Student: The target is a DUF5753 domain-containing protein from Actinomycetes: MGVDVVLVRVERKGTSPKRRHARQVAVVLDTQDRFARLCVSSSLPMLSRADPYGTLVLTRQETNQFVSEVEAESVRSEDPELKDLLGEVLGLARCCEAQEGSELRLEGD

The starting binder is a nanobody: DVQLQESGGGLVQAGGSLRLSCAASGSISSFKSLGWWRQAPGKEREFVARIFRNGTTFLADSVKGRFTISIDSAENTLALQMNRLKPEDTAVYYCFAVNDPKYWGQGTQVTVSS

A model of the two together, with the target as the first chain:
Amino acid sequence: MGVDVVLVRVERKGTSPKRRHARQVAVVLDTQDRFARLCVSSSLPMLSRADPYGTLVLTRQETNQFVSEVEAESVRSEDPELKDLLGEVLGLARCCEAQEGSELRLEGD
Amino acid sequence: DVQLQESGGGLVQAGGSLRLSCAASGSISSFKSLGWWRQAPGKEREFVARIFRNGTTFLADSVKGRFTISIDSAENTLALQMNRLKPEDTAVYYCFAVNDPKYWGQGTQVTVSS
């Protein structure tokens, strides 16, 4: 059921017949389903879109809103394990914001 | 645009039951998930229940064992069966649906008297 947060780099290769290639750069694993449960019970615009049974790819603008929402949830939470997990999620999301050609993906099972 | 309309709210004594319905103007099967939130006076909106397209349901801890969420595809409605109601369940209940974007209903009042 978990929702993993995945940082993906999208590259253009000049010698490949494919014009763009995606590779996973980093991941925050949701092994205890803490992030998934937060998302399922959220009414916030980006968190509520996460799908424990599919993949959501966020645009750069959507990632900016996602960062704001995760920050708010981290401040609100009294669970230190959730706070630690949200800190890791924020790290990947901020890397995505900082890097053209990157995507943030919310991956369910 | 999708419009959501809740119905079935009202006044009930503690221990009683109510069934809320949410009608959608579009096909309910097209949503990734649907759910119910509630808001009591002076409090933030809180999660009650959510159902995903694959039939998996989630309920808030405060309502587990008392509330059931379901979809009636034939009537194109989302339902919330509320049993063994308590005064703390008093709130405006909102239907919501997700298909990027999200849609909210106008709400229906549930009042549970002791």
């Amino acid at each position: 059921m978990g929702v993993d947060v995945v940082l993906v780099r999208v590259e253009r290769k000049g010698t490949s017949p494919k014009r763009r290639h995606a590779r996973q750069v980093a991941v925050v694993l949701d092994t205890q389903d803490r992030f998934a449960r937060l998302c399922v019970s959220s009414s916030l615009p980006m968190l509520s879109r996460a799908d424990p049974y599919g993949t959501l790819v966020l645009t750069r603008q959507e990632t900016n809103q996602f960062v704001s929402e995760v920050e708010a949830e981290s401040v609100r939470s009294e669970d230190p394990e959730l706070k630690d997990l949200l800190g890791e999620v924020l790290g990947l999301a901020r890397c995505c914001e900082a890097q053209e050609g990157s995507e943030l993906r919310l991956e369910g099972d | 645009d999708v419009q959501l309309q809740e119905s079935g709210g009202g006044l009930v004594q503690a221990g009683g039951s109510l069934r809320l319905s949410c009608a959608a103007s579009g096909s309910i099967s097209s949503f990734k998930s649907l759910g119910w939130w509630r808001q009591a006076p002076g409090k933030e909106r809180e999660f009650v229940a959510r159902i995903f397209r694959n039939g998996t349901t989630f309920l808030a801890d405060s309502v587990k064992g008392r509330f059931t969420i379901s979809i009636d595809s034939a009537e194109n409605t989302l339902a919330l069966q509320m049993n063994r109601l308590k005064p703390e369940d008093t709130a405006v209940y909102y239907c919501f649906a997700v298909n990027d974007p999200k849609y909210w209903g106008q709400g229906t009042q549930v009042t549970v008297s002791s």

Where do they meet?

Tutor: Every structure here is modelled, and every outcome is predicted rather than measured. Numbering runs sequentially along each chain, not by an antibody scheme.

The site spans helix and loop residues from target Cys39 to Tyr53, plus Met1. In the binder's CDR2 loop, Arg50 hydrogen-bonds to the target backbone, while Phe52, Asn54, Thr56 and Phe58 cover a patch around target Val40, Pro52 and Tyr53. In CDR3, Asp100 pairs with target Arg49, and Lys102 bonds to target Ser43, Leu44 and Ser48. Framework residues Trp37, Phe47 and Trp104 rest against target serines 41 to 43.

Student: Does R50M damage the interface?

Tutor: Yes, predicted binding suffers badly. Binder Arg50 touches target Val40 and hydrogen-bonds to the backbone of Val40 and Ser48. Methionine cannot donate such bonds, which may be why the variant has no reliable binding pose.

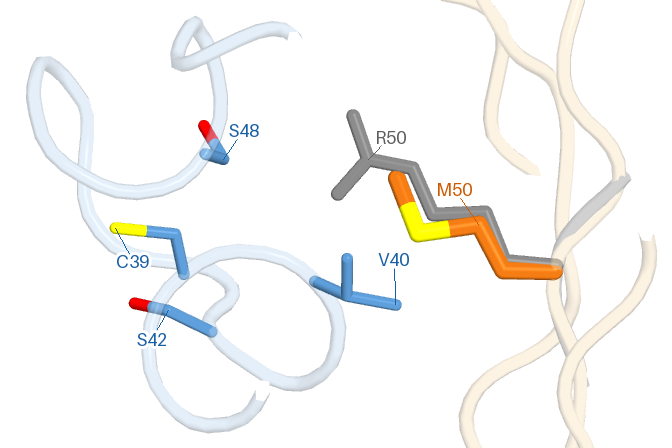
R50M overlaid on the earlier pose near target Val40 and Ser48, with the old side chain gray, the new one orange and target residues blue. Throughout, dashed lines are the polar contacts of just the one model drawn; the text follows the consensus of the predictions, so the two can differ.

Student: Is F52W a favourable change?

Tutor: No, it is predicted to be very unfavourable. Tryptophan still meets target Val40, Pro52 and Tyr53, but binder Arg50 loses its packing against Val40, and binder Asn54 leaves Tyr53. The larger ring may crowd its neighbours.

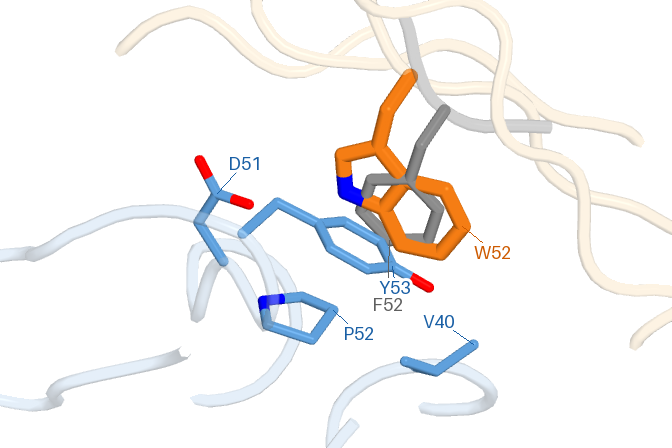
F52W beside target Val40, Pro52 and Tyr53.

Student: Would F52V+F58Y strengthen the grip?

Tutor: No, the modelled grip weakens greatly. The two phenylalanines cover target Met1, Val40, Pro52 and Tyr53, whereas the variant cannot be placed with confidence. One substitution removes a ring and the other adds a hydroxyl, and this pair cannot separate their effects.

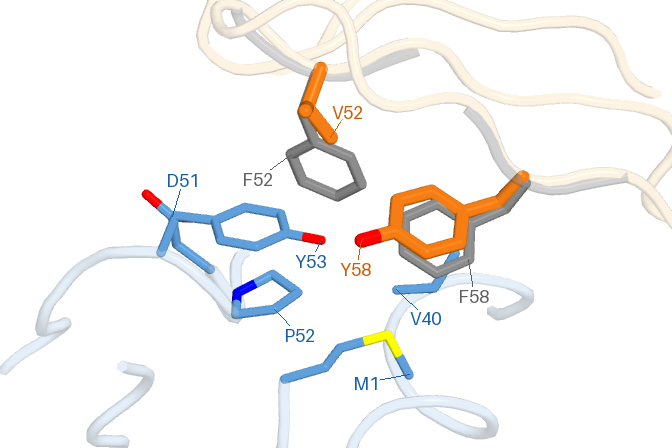
F52V+F58Y overlaid on the earlier pose near target Met1, Val40, Pro52 and Tyr53.

Student: T56G would impair recognition of the target. True?

Tutor: Not true; predicted recognition improves. Threonine rests against target Tyr53, which glycine only grazes. However, binder Phe47 gains contact with target Val40, Phe52 with target Asp51, and Phe58 with target Pro52. Removing the side chain may let these rings settle closer. This variant becomes the current lead.

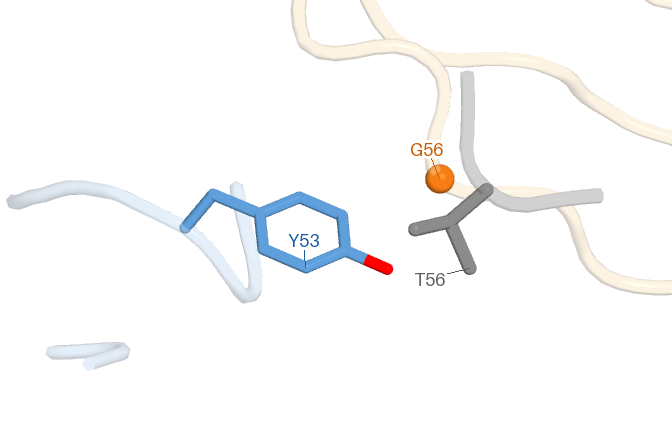
T56G beside target Tyr53.

Student: Is F58S+D100E tolerated without loss of affinity?

Tutor: No, predicted affinity falls sharply. In the current lead, Phe58 covers target Val40, Pro52 and Tyr53, and Asp100 forms a salt bridge with target Arg49. No dependable pose emerges for the variant. Serine gives up nonpolar surface and glutamate moves the charge outward, so either could contribute.

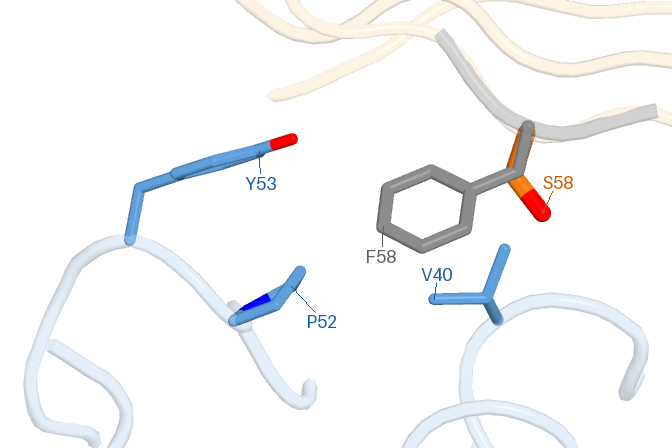
F58S overlaid on the earlier pose near target Val40, Pro52 and Tyr53.

Student: Does F52V alone weaken or strengthen binding?

Tutor: It greatly weakens predicted binding. Binder Phe52 spans target Val40, Asp51, Pro52 and Tyr53, and with valine there is no convincing placement. A short, branched side chain probably cannot bridge that patch.

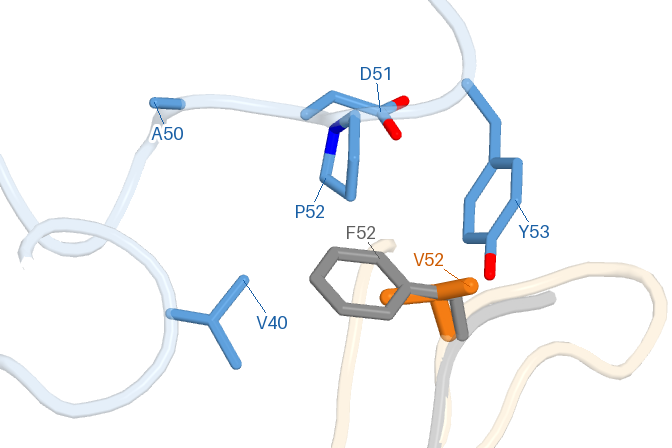
F52V overlaid on the earlier pose near target Val40, Asp51, Pro52 and Tyr53.

Student: Does K102R harm the interface?

Tutor: No, it is expected to benefit binding. Arginine keeps lysine's hydrogen bond to the backbone of target Ser43 and adds contact with Pro45, perhaps through its longer reach and flat tip. Binder Arg50 also gains a bond to the backbone of target Cys39, and binder Phe96 meets target Ser43. The current lead now carries T56G+K102R.

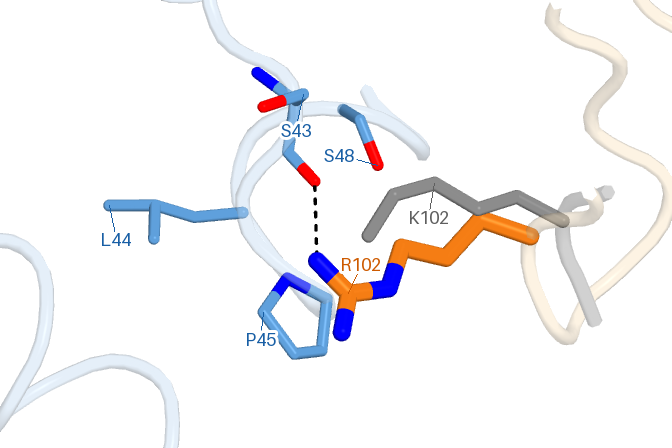
K102R beside target Ser43, Leu44, Pro45 and Ser48.

Student: Is I28V favourable for binding?

Tutor: It is predicted to be neutral. Neither side chain at this CDR1 position touches the target consistently. Binder Asp100 gains some packing against target Arg49 without evident benefit, and the substitution is not kept.

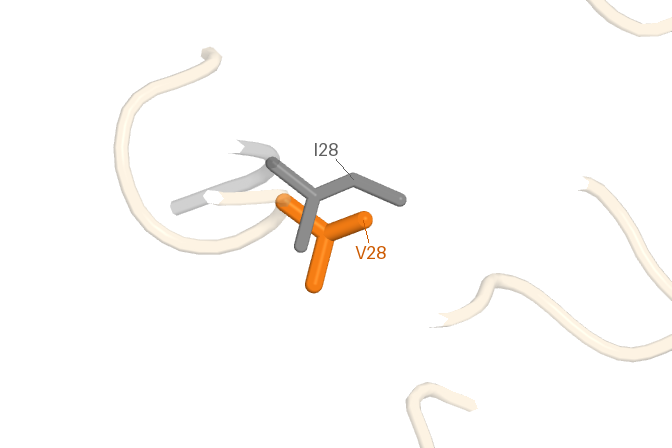
I28V, with no target residue close enough to show.

Student: Would L34M+P101G tighten the binder's hold?

Tutor: Yes, computed binding strengthens. Neither position makes lasting contact with the target before or after, so the contacts don't explain it. Methionine might adjust the nanobody's core, or glycine might relax CDR3, but neither can be credited alone. Both join the current lead.

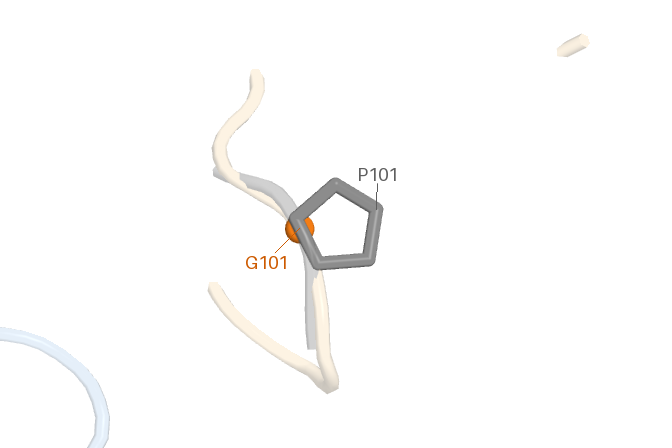
P101G, with no target residue close enough to show.

Student: N54R would impair recognition. True?

Tutor: Not true; predicted recognition stays steady. Arginine lies against target Tyr53 as asparagine does. Binder Arg50 shifts its packing from target Val40 to Ser48, and binder Phe52 loses Tyr53. With no clear net gain, the current lead keeps Asn54.

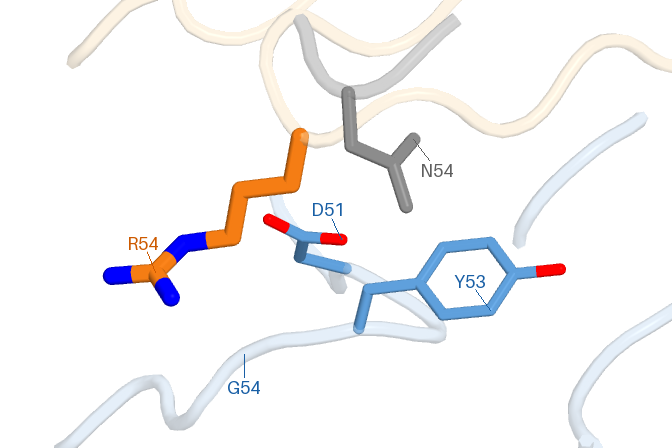
N54R beside target Asp51, Tyr53 and Gly54.

Student: Is F52L+D100E tolerated?

Tutor: No, much of the predicted affinity is lost. Leucine keeps target Pro52 and Tyr53 but misses Val40 and Asp51. Glutamate loses the salt bridge to target Arg49 despite its unchanged charge. Binder Phe96 and Val98 also leave target Ser48, and Val98 leaves Arg49. Shape may matter at both substituted positions, though their shares are unknown.

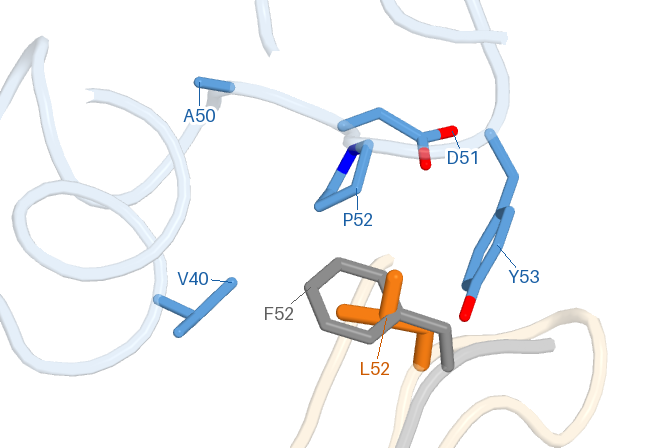
F52L beside target Val40, Asp51, Pro52 and Tyr53.

Student: Does G56A+R102L weaken or strengthen binding?

Tutor: It weakens modelled binding. Alanine restores contact with target Tyr53, but binder Phe52 loses target Asp51 and binder Phe58 loses target Pro52, contacts that arrive with Gly56. Leucine touches target Pro45 and Arg49 but cannot hydrogen-bond to Ser43, which binder Phe96 also leaves. Either substitution could be responsible.

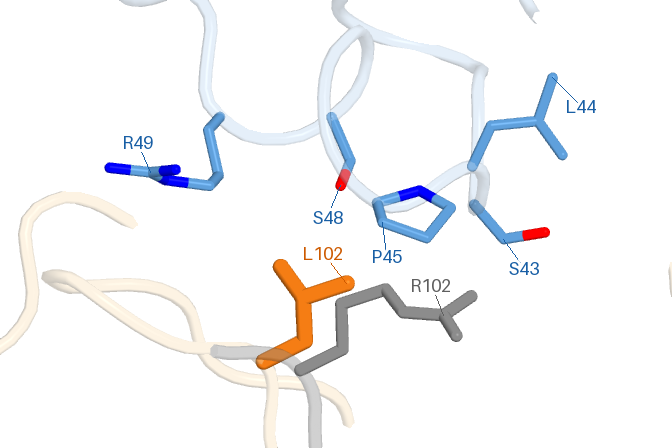
R102L beside target Ser43, Pro45 and Arg49.

Student: Does R102M damage the interface?

Tutor: Yes, binding is expected to suffer. Methionine touches target Ser43 and Pro45 but lacks arginine's bond to the Ser43 backbone. Binder Arg50 also loses its bond to target Cys39, while binder Phe96 and Val98 lose target Ser43 and Ser48, respectively. Packing alone seems a poor replacement for a charged hydrogen-bond donor here.

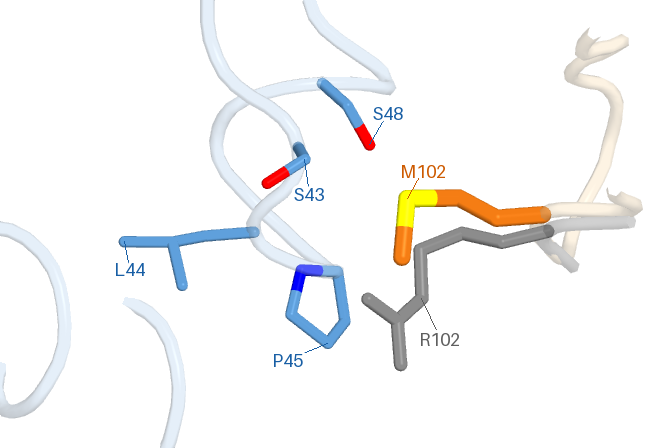
R102M beside target Ser43, Leu44, Pro45 and Ser48.

Student: Is R50H+F58Y a favourable change?

Tutor: No, the prediction is strongly unfavourable. Binder Arg50 bonds to the backbone of target Cys39, Val40 and Ser48, while the shorter histidine reaches only Val40. Tyrosine keeps target Val40, Pro52 and Tyr53 but loses Met1. The missing bonds are a plausible cause, although F58Y never appears alone.

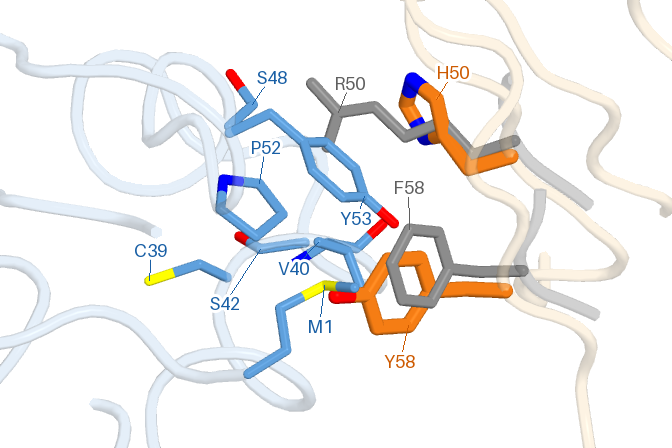
R50H+F58Y near target Met1, Cys39, Val40, Ser48, Pro52 and Tyr53.

Student: Would R50V+V98L strengthen the grip?

Tutor: No, the predicted grip is far weaker. Binder Val50 makes none of arginine's backbone bonds and hardly reaches target Val40. Binder Leu98, though larger than valine, only brushes target Ser48 and Arg49, where valine sits snugly. The binder's Asp100 salt bridge and Phe96 contacts disappear too, suggesting that the pair loosens CDR3's hold.

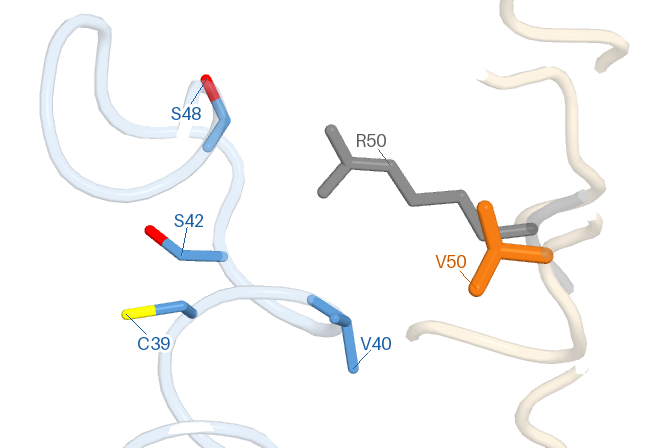
R50V beside target Cys39, Val40, Ser42 and Ser48.

Student: R50W would impair recognition. True?

Tutor: True, predicted recognition is severely impaired, and no trustworthy pose remains. A rigid indole with a single donor probably cannot reproduce arginine's bonds to target Cys39, Val40 and Ser48. The current lead keeps Arg50.

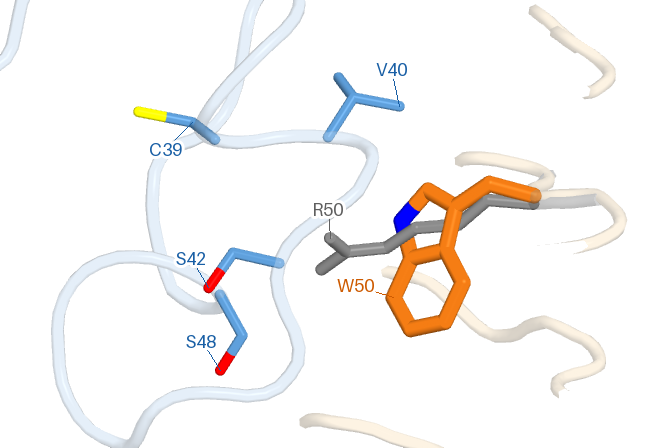
R50W overlaid on the earlier pose near target Cys39, Val40, Ser42 and Ser48.

Student: Which design comes out best overall?

Tutor: The one carrying L34M+T56G+P101G+K102R: DVQLQESGGGLVQAGGSLRLSCAASGSISSFKSMGWWRQAPGKEREFVARIFRNGGTFLADSVKGRFTISIDSAENTLALQMNRLKPEDTAVYYCFAVNDGRYWGQGTQVTVSS

It is predicted to bind far better than the starting nanobody, and its interface is modelled with confidence.

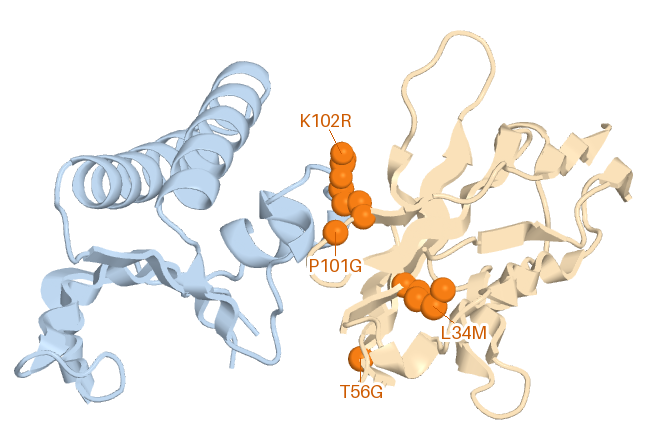
The final complex, with the target pale blue, the binder pale orange and side chains that differ from the start as orange spheres.

Student: What does this target want from a binder?

Tutor: The predictions favour arginines that donate hydrogen bonds to the target backbone: binder Arg50 to Cys39, Val40 and Ser48, and binder Arg102 to Ser43. They also favour phenylalanine at binder position 52, spanning target Val40, Asp51, Pro52 and Tyr53, with glycine at binder position 56 apparently making room.

Binder Phe58 on that same patch, Val98 against target Ser48, and Asp100 paired with target Arg49 look worth keeping, though they change only in double substitutions. Binder Met34 and Gly101 are favoured as a pair, without steady target contact, while positions 28 and 54 each tolerate the one alternative seen.

The predictions argue against replacing binder Arg50, making position 52 smaller or bulkier, or putting a nonpolar side chain at 102.